User: The target is ClpS, the ATP-dependent Clp protease adapter protein, and the binder is a 92-residue minibinder.
Target sequence: MGVMSIALPDVDREVQQRESPEHPAVWQTVVWNDPVNLMSYVVHVFRSYFGFSTDRATALMMDVHERGHAVVAEGPREQMELHAQAMHDYGLWATVRRIPR
Starting binder sequence: HLSPKEAADKAEEQKAIDALIVELQKLAVRLHKSQEALKPMGDEKLKKRVKDAIEHLEKEGFKLIINPTVEQLEKLVAETKAEADAIEKAIN

Modelled complex:
């Protein structure tokens, strides 16, 4: 999400948009392992919510199972927070983090 | 290359598969709740029964991640539901 703040005079508007499309802040939604959730259910959620192929959803689920977590989405902070909330609604554990630069 | 009818049949089958996976997850939650309820109790036989049910569900569910059939899922759901029901009844 770029900075589209309340505009100062027209000259300053372009400066305020400088952070936008080329170098937006990038955030991730990270899903964490949880022993209650079946592997097949995690695959189902990834396919149903994110529209992933079975192969991609399975690979991400294996990351959750084997590595303890997987990055399932990247983008603006508010969208990643909505994704994390959706994961919680499905009963999965998820957090949002900013990608290091 | 699927006809429109064949595509609709496959979509309906996938919808049934998805619903059964959700049912299995609900059963997994029920078994874990029973396991938590049993922790302060001294019924070691029932504790083992719920542990075995969870392990069975996890093991069989893992086999069904790739291309499960409705029949395979229905069988696992029915088995797991019967066991979850029996365990819950025995707790009360």
């Amino acid at each position: 999400m770029g900075v589209m703040s309340i505009a100062l005079p027209d000259v300053d508007r372009e400066v305020q948009q400088r952070e936008s499309p080329e170098h937006p802040a990038v955030w991730q939604t990270v899903v964490w392992n949880d022993p209650v959730n079946l592997m097949s259910y995690v695959v189902h959620v990834f396919r149903s919510y994110f529209g992933f192929s079975t192969d991609r959803a399975t690979a991400l689920m294996m990351d959750v199972h084997e590595r303890g977590h997987a990055v399932v989405a990247e983008g603006p902070r508010e969208q990643m927070e909505l994704h994390a909330q959706a994961m919680h609604d499905y009963g999965l554990w998820a957090t949002v983090r900013r990608i290091p630069r | 290359h699927l006809s429109p009818k064949e595509a609709a049949d496959k979509a309906e089958e996938q919808k049934a598969i998805d619903a059964l996976i959700v049912e299995l997850q609900k059963l997994a939650v029920r078994l874990h709740k029973s396991q938590e309820a049993l922790k302060p109790m001294g019924d070691e036989k029932l504790k083992k029964r719920v542990k075995d049910a969870i392990e069975h569900l996890e093991k069989e569910g893992f086999k069904l991640i790739i291309n499960p059939t409705v029949e395979q899922l229905e069988k696992l759901v029915a088995e797991t539901k019967a066991e979850a029901d029996a365990i819950e009844k025995a707790i009360n």
Both the structures and the verdicts on binding discussed here are computed; none of them has been measured. The starting design is the first current lead. In its loop after helix 2, what does the mutation Ile66→His do?

Expert: It is predicted to improve binding, so His66 is carried forward in the new current lead. Ile66 only brushes the target's Thr54 and Thr58, whereas His66 settles against Thr58. A likely reason is polarity: a histidine suits a patch of threonines, with Asp55 close by, better than a purely greasy side chain does.

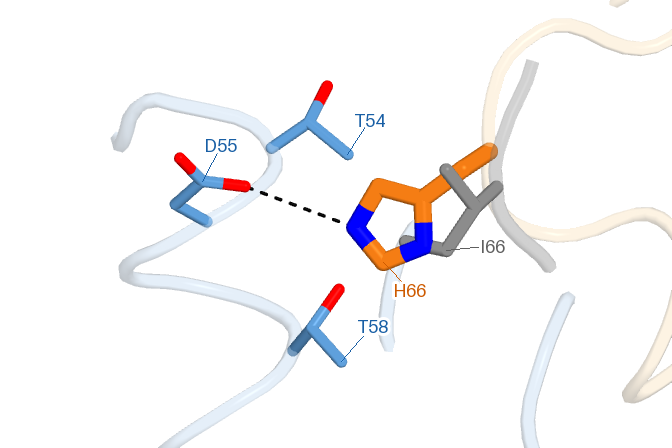
Close-up of Ile66→His with the target's Thr54, Asp55 and Thr58; the old side chain is gray, the new one orange and the target's residues blue. Here and below, any dashes link polar atoms that lie close in one sampled model; the text follows the consensus of the predictions, so the two can differ.

User: Now helix 1 of the binder. What happens with Gln25→Tyr, which swaps an amide for a large aromatic ring?

Expert: Predicted binding is far weaker, and the current lead keeps Gln25. That glutamine hydrogen-bonds to the target's Asn37 and to the backbone of Leu38, while also lying against Tyr41. Tyr25 keeps the Tyr41 contact but makes neither hydrogen bond. The loss of those polar contacts probably accounts for the drop, since the ring still has its aromatic neighbour.

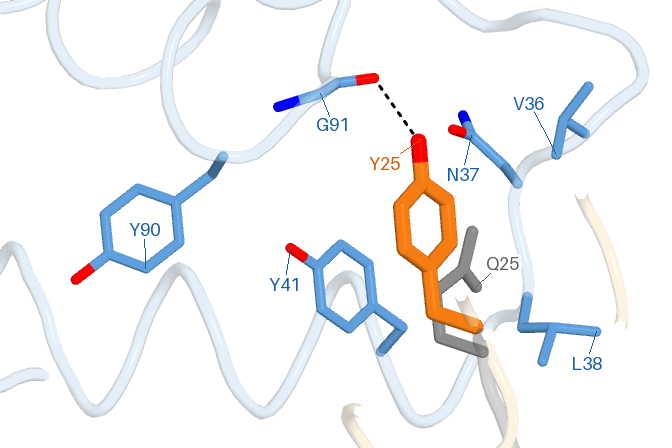
Close-up of Gln25→Tyr with the target's Val36, Asn37, Leu38, Tyr41, Tyr90 and Gly91.

User: Consider a double mutant, Leu24→Ala + His66→Ile. The first trims a side chain in helix 1, and the second puts the starting residue back at 66.

Expert: This pair is expected to hurt binding, so the current lead is unchanged. Ile66 goes back to grazing Thr54 and Thr58, without the closer contact His66 has with Thr58. At position 24, leucine and alanine alike only skim the target's Leu38. Elsewhere, Gln25 gains a contact with Asn37 while the binder's Ile65 loses one with Val43. The first mutant compared these same two residues at 66 and also favored histidine, so the reversal probably contributes; what Leu24→Ala adds can't be separated out.

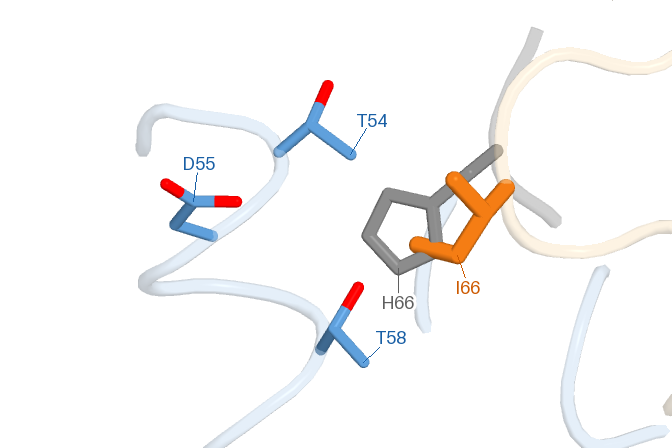
Close-up of His66→Ile with the target's Thr54, Asp55 and Thr58.

User: Gly61 is in helix 2 and has no side chain. What if it gains a long, charged one, Gly61→Arg?

Expert: Computed binding goes down sharply, and Gly61 stays. The glycine just grazes the target's Ser40, and the model can't place the arginine with any certainty. The likeliest problem is size: a long side chain has to go somewhere, and this spot close to the target may not have room for it.

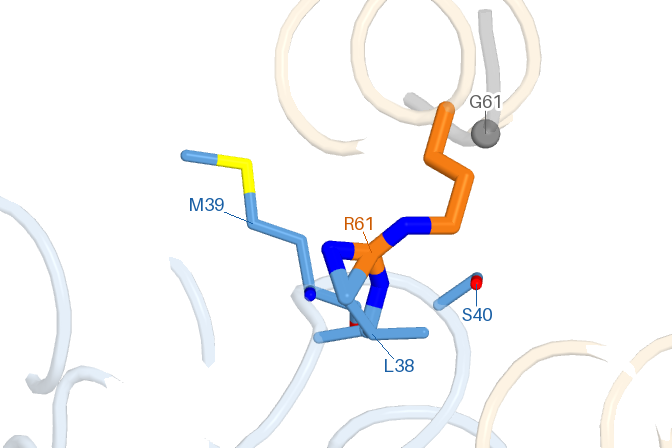
Close-up of Gly61→Arg with the target's Leu38, Met39 and Ser40.

User: Next, Val22→Leu + Leu57→Lys. One enlarges a greasy residue in helix 1; the other puts a positive charge in helix 2.

Expert: The double mutant is predicted to impair binding severely, so neither mutation is kept. Leu22 actually sits more firmly against the target's Tyr41 and His44 than Val22 does, and Lys57 still touches Leu38, as Leu57 does. Around them, Ile21 loses His44 and Ile65 loses Ser40 and Val43, while Leu24 and Gln25 pick up Leu38 and Asn37. A charged lysine is a poor partner for a greasy leucine, which may be part of the cause, but the two mutations aren't tested apart.

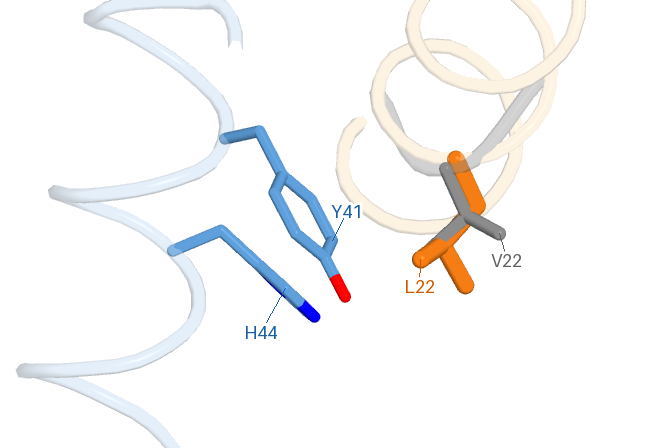
Close-up of Val22→Leu with the target's Tyr41 and His44.

User: What about reversing a charge in helix 2, with Glu58→Lys?

Expert: Predicted binding is much weaker, and Glu58 remains. This is a puzzling one. Glu58 makes only slight contact with the target's Pro35 and Leu38, while Lys58 forms a hydrogen bond to the backbone of Pro35. On contacts alone the mutant looks like a gain, so they don't explain the result. It does show that one new hydrogen bond is no guarantee of a better design.

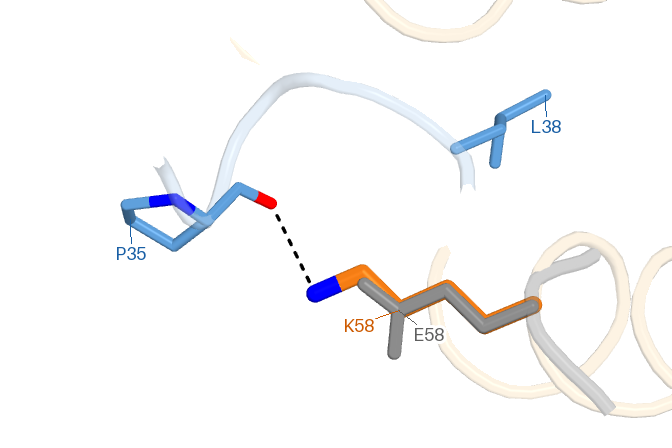
Close-up of Glu58→Lys with the target's Pro35 and Leu38.

User: Near the start of helix 1, Asp18→Ser removes a negative charge and leaves a small polar residue. How does that fare?

Expert: It is expected to help, and Ser18 joins His66 in the new current lead. The local picture wouldn't suggest it: Asp18 rests against the target's His44, and Ser18 hardly reaches it. The gains are farther along the helix, where Gln25 adds a hydrogen bond to the backbone of Val36, Val29 meets Val36 and His32 meets Pro35. Perhaps the helix sits slightly better against that loop, though why a change at 18 would do this isn't clear.

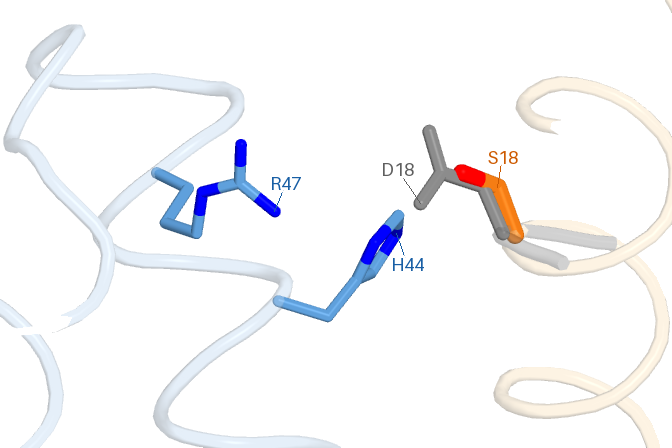
Close-up of Asp18→Ser with the target's His44 and Arg47.

User: Gln25→Leu + Ile65→Thr trades a polar residue for a greasy one in helix 1, and does the opposite in the loop after helix 2.

Expert: Computed binding falls a long way, and both original residues stay in the current lead. Gln25 hydrogen-bonds to Asn37 and to the backbones of Val36 and Leu38, and Ile65 nestles among Met39, Ser40 and Val43. Neither replacement is placed confidently by the model. Leucine can't form a side-chain hydrogen bond, and threonine is less greasy than isoleucine, so either change could be costly; their shares can't be told apart.

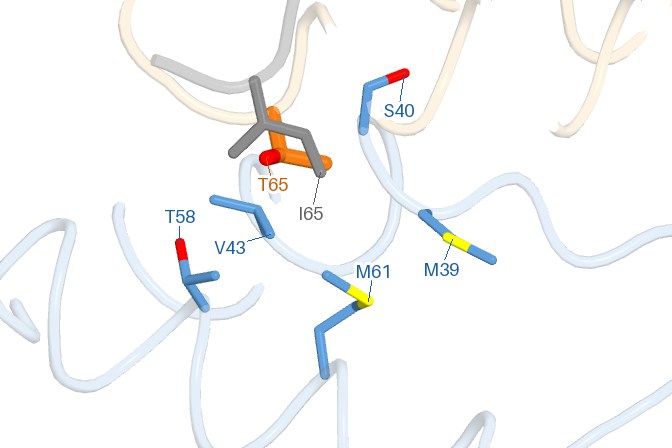
Close-up of Ile65→Thr with the target's Met39, Ser40, Val43, Thr58 and Met61.

User: Ala28→Asn + Glu58→Met puts an amide in the middle of helix 1 and an uncharged, greasy side chain in helix 2. What is the verdict?

Expert: This mutant is predicted to impair binding badly, and the current lead stands. Asn28 keeps Ala28's contact with Leu38 and adds a hydrogen bond to the backbone of Val36. Met58 only skims Leu38, without Glu58's light touch on Pro35. Meanwhile His32 loses its hydrogen bond to the backbone of Pro35, and His66 loses Thr54. Those losses may matter, but the pair doesn't reveal which mutation is behind them.

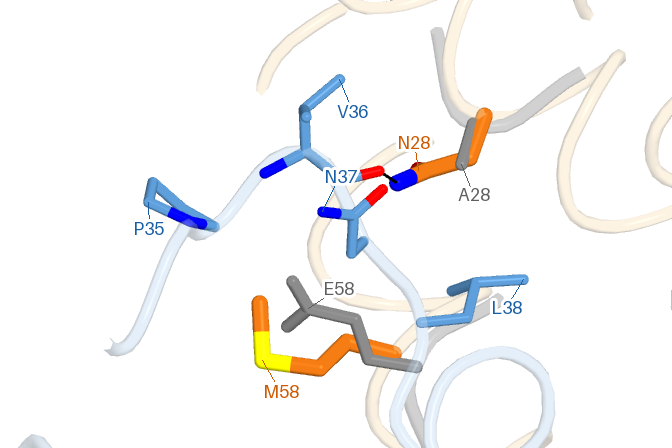
Close-up of Ala28→Asn and Glu58→Met with the target's Pro35, Val36, Asn37 and Leu38.

User: His32 is also in helix 1. Does His32→Gln, polar but not aromatic, serve as well?

Expert: No, predicted binding is weaker, so His32 is retained. Gln32 keeps the hydrogen bond to the backbone of Pro35, adds one to that of Val36 and still touches Val36's side chain. It gives up the packing against Pro35, and Val29 loses its contact with Val36. The missing aromatic ring may be what counts, with the extra hydrogen bond not making up for it, but that is a tentative reading.

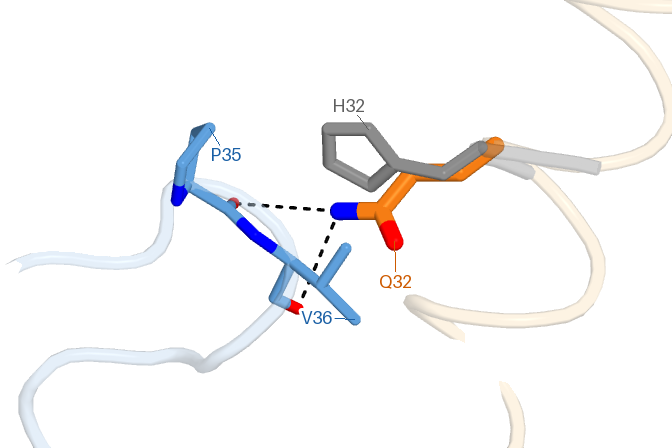
Close-up of His32→Gln with the target's Pro35 and Val36.

User: What does Ile21→Asp do, placing a negative charge in helix 1 where a greasy residue was?

Expert: Predicted binding is about the same, so the mutation isn't adopted. Ile21 lies against the target's Tyr41 and His44; Asp21 keeps only His44, and His32 loses Pro35. Losing greasy contact without a penalty suggests that this position, beside a histidine, tolerates a polar side chain.

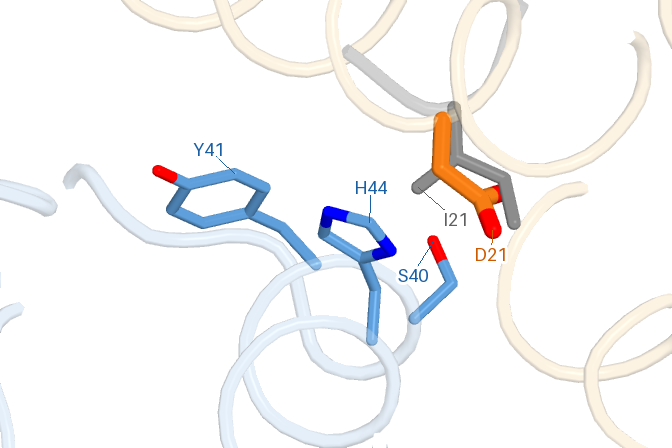
Close-up of Ile21→Asp with the target's Ser40, Tyr41 and His44.

User: Then take Ile21→Leu + His66→Tyr, a greasy-for-greasy swap plus a larger aromatic ring in the loop.

Expert: The pair is expected to hurt binding a great deal, leaving Ile21 and His66 in the current lead. Leu21 keeps His44 but loses Tyr41. Tyr66 stays against Thr54, as His66 does, and gains a hydrogen bond to Asp55. Nothing in these contacts accounts for so large a drop, and neither mutation can be blamed on its own.

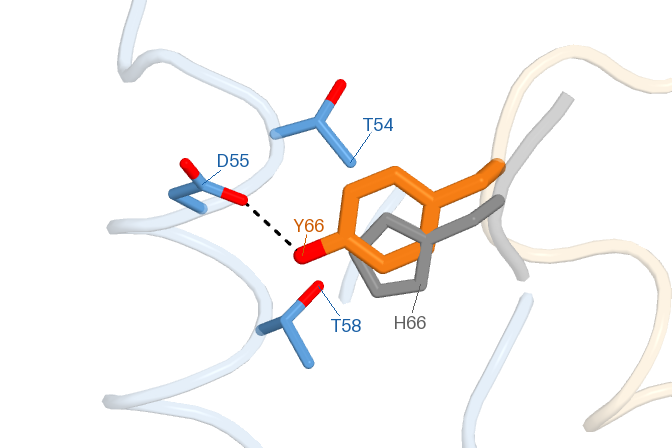
Close-up of His66→Tyr with the target's Thr54, Asp55 and Thr58.

User: How about Ser18→Asp + Ile21→His? This restores the starting residue at 18 and puts a histidine at 21.

Expert: Together they are predicted to improve binding, and the new current lead carries Asp18, His21 and His66. Asp18 regains its contact with the target's His44, and His21 also rests on His44, giving up Tyr41. His32 loses Pro35 as well. Two polar side chains around a polar histidine are a plausible match. Still, serine beat aspartate at 18 when Ile21 was present, so the better choice there may depend on its neighbour, and His21 hasn't been tested alone.

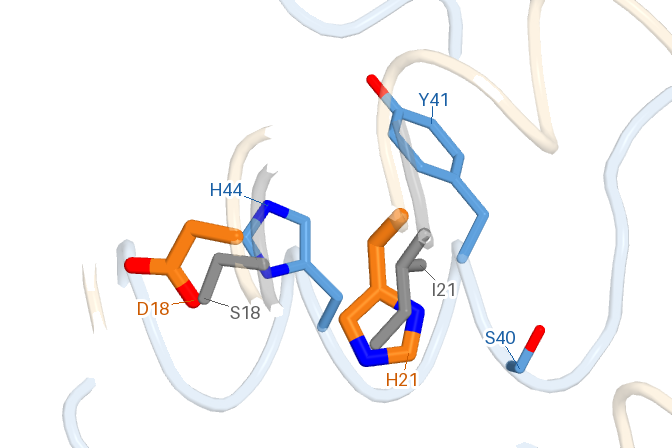
Close-up of Ser18→Asp and Ile21→His with the target's Ser40, Tyr41 and His44.

User: Back in helix 2, what does Glu58→Pro do?

Expert: Computed binding drops steeply, and Glu58 stays. The glutamate lightly touches Pro35, Leu38 and Met39, of which Pro58 keeps only a faint contact with Leu38. Gln25 also loses its hydrogen bond to the backbone of Val36. Proline commonly disrupts helices, so the damage probably goes beyond its own few contacts.

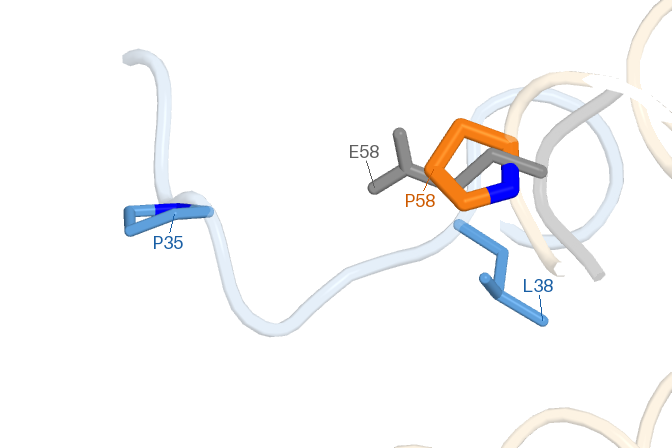
Close-up of Glu58→Pro with the target's Pro35 and Leu38.

User: And Phe62→Val, a smaller greasy residue in the same helix?

Expert: Predicted binding barely changes, so Phe62 is kept. Phe62 reaches both Met39 and Met61 on the target, while Val62 holds on to Met39 alone. Staying greasy next to a methionine may be enough here, even with less bulk.

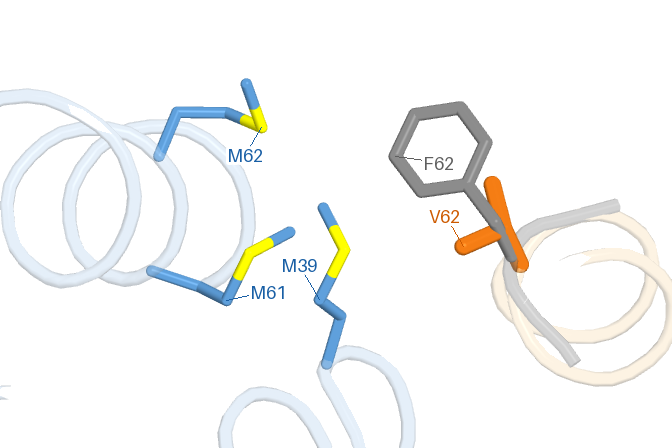
Close-up of Phe62→Val with the target's Met39, Met61 and Met62.

User: What about Ala28→His, a much larger and polar side chain in helix 1?

Expert: It is predicted to leave binding about where it was, and Ala28 remains. His28 still touches Leu38, and it adds contact with Val36 and a hydrogen bond to that residue's backbone. Gln25, however, loses its packing against Asn37. The gain and the loss may roughly cancel.

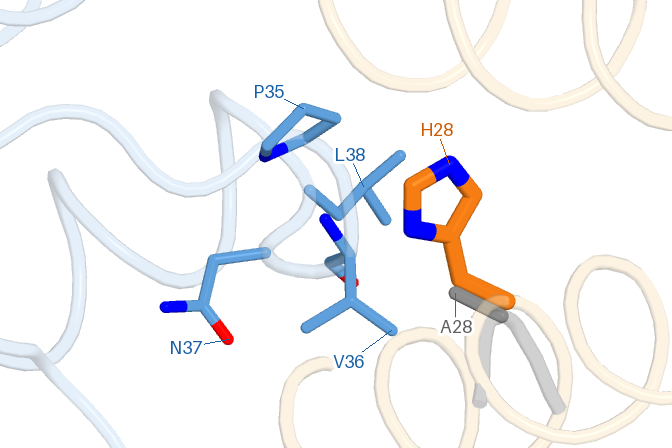
Close-up of Ala28→His with the target's Pro35, Val36, Asn37 and Leu38.

User: Which design is best overall?

Expert: The best is the mutant with Asp18, His21 and His66. It differs from the starting design by Ile21→His and Ile66→His, since residue 18 is back to aspartate, and its predicted binding is far stronger than the start's.
Final binder sequence: HLSPKEAADKAEEQKAIDALHVELQKLAVRLHKSQEALKPMGDEKLKKRVKDAIEHLEKEGFKLIHNPTVEQLEKLVAETKAEADAIEKAIN

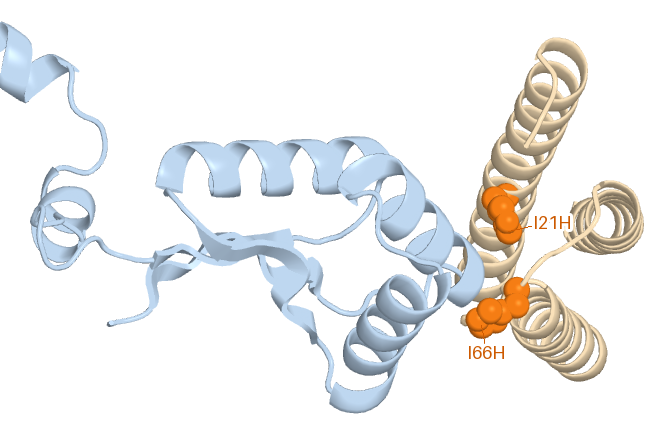
The whole final complex, with the target pale blue, the binder pale orange and the side chains that differ from the start shown as orange spheres.

User: What, then, does this target want from a binder?

Expert: The predictions favor a polar grip on the loop from Pro35 to Leu38. Gln25 is central, hydrogen-bonding to Asn37 and to the backbones of Val36 and Leu38; tyrosine fares far worse there, as does leucine in a pair. His32 holds the backbone of Pro35, and glutamine is a weaker substitute.

Beside that grip, the target's Leu38, Met39 and Val43 call for greasy partners: Leu57, Phe62 and Ile65. Valine does about as well as phenylalanine at 62. Lysine at 57 and threonine at 65 appear only in pairs that do badly, so they are suspects rather than proven faults. Ala28 can stay small, since histidine there brings no gain.

Around the target's His44, polar residues at 18 and 21 look suitable, though the best choice at one may depend on the other. Near Thr54, Asp55 and Thr58, histidine at 66 is favored over isoleucine.

The predictions also advise against bulk at Gly61 and against replacing Glu58: lysine and proline each do far worse, as does methionine in a pair, although Glu58 itself makes little contact. A residue can matter for reasons its contacts don't show, and an added hydrogen bond doesn't ensure stronger predicted binding.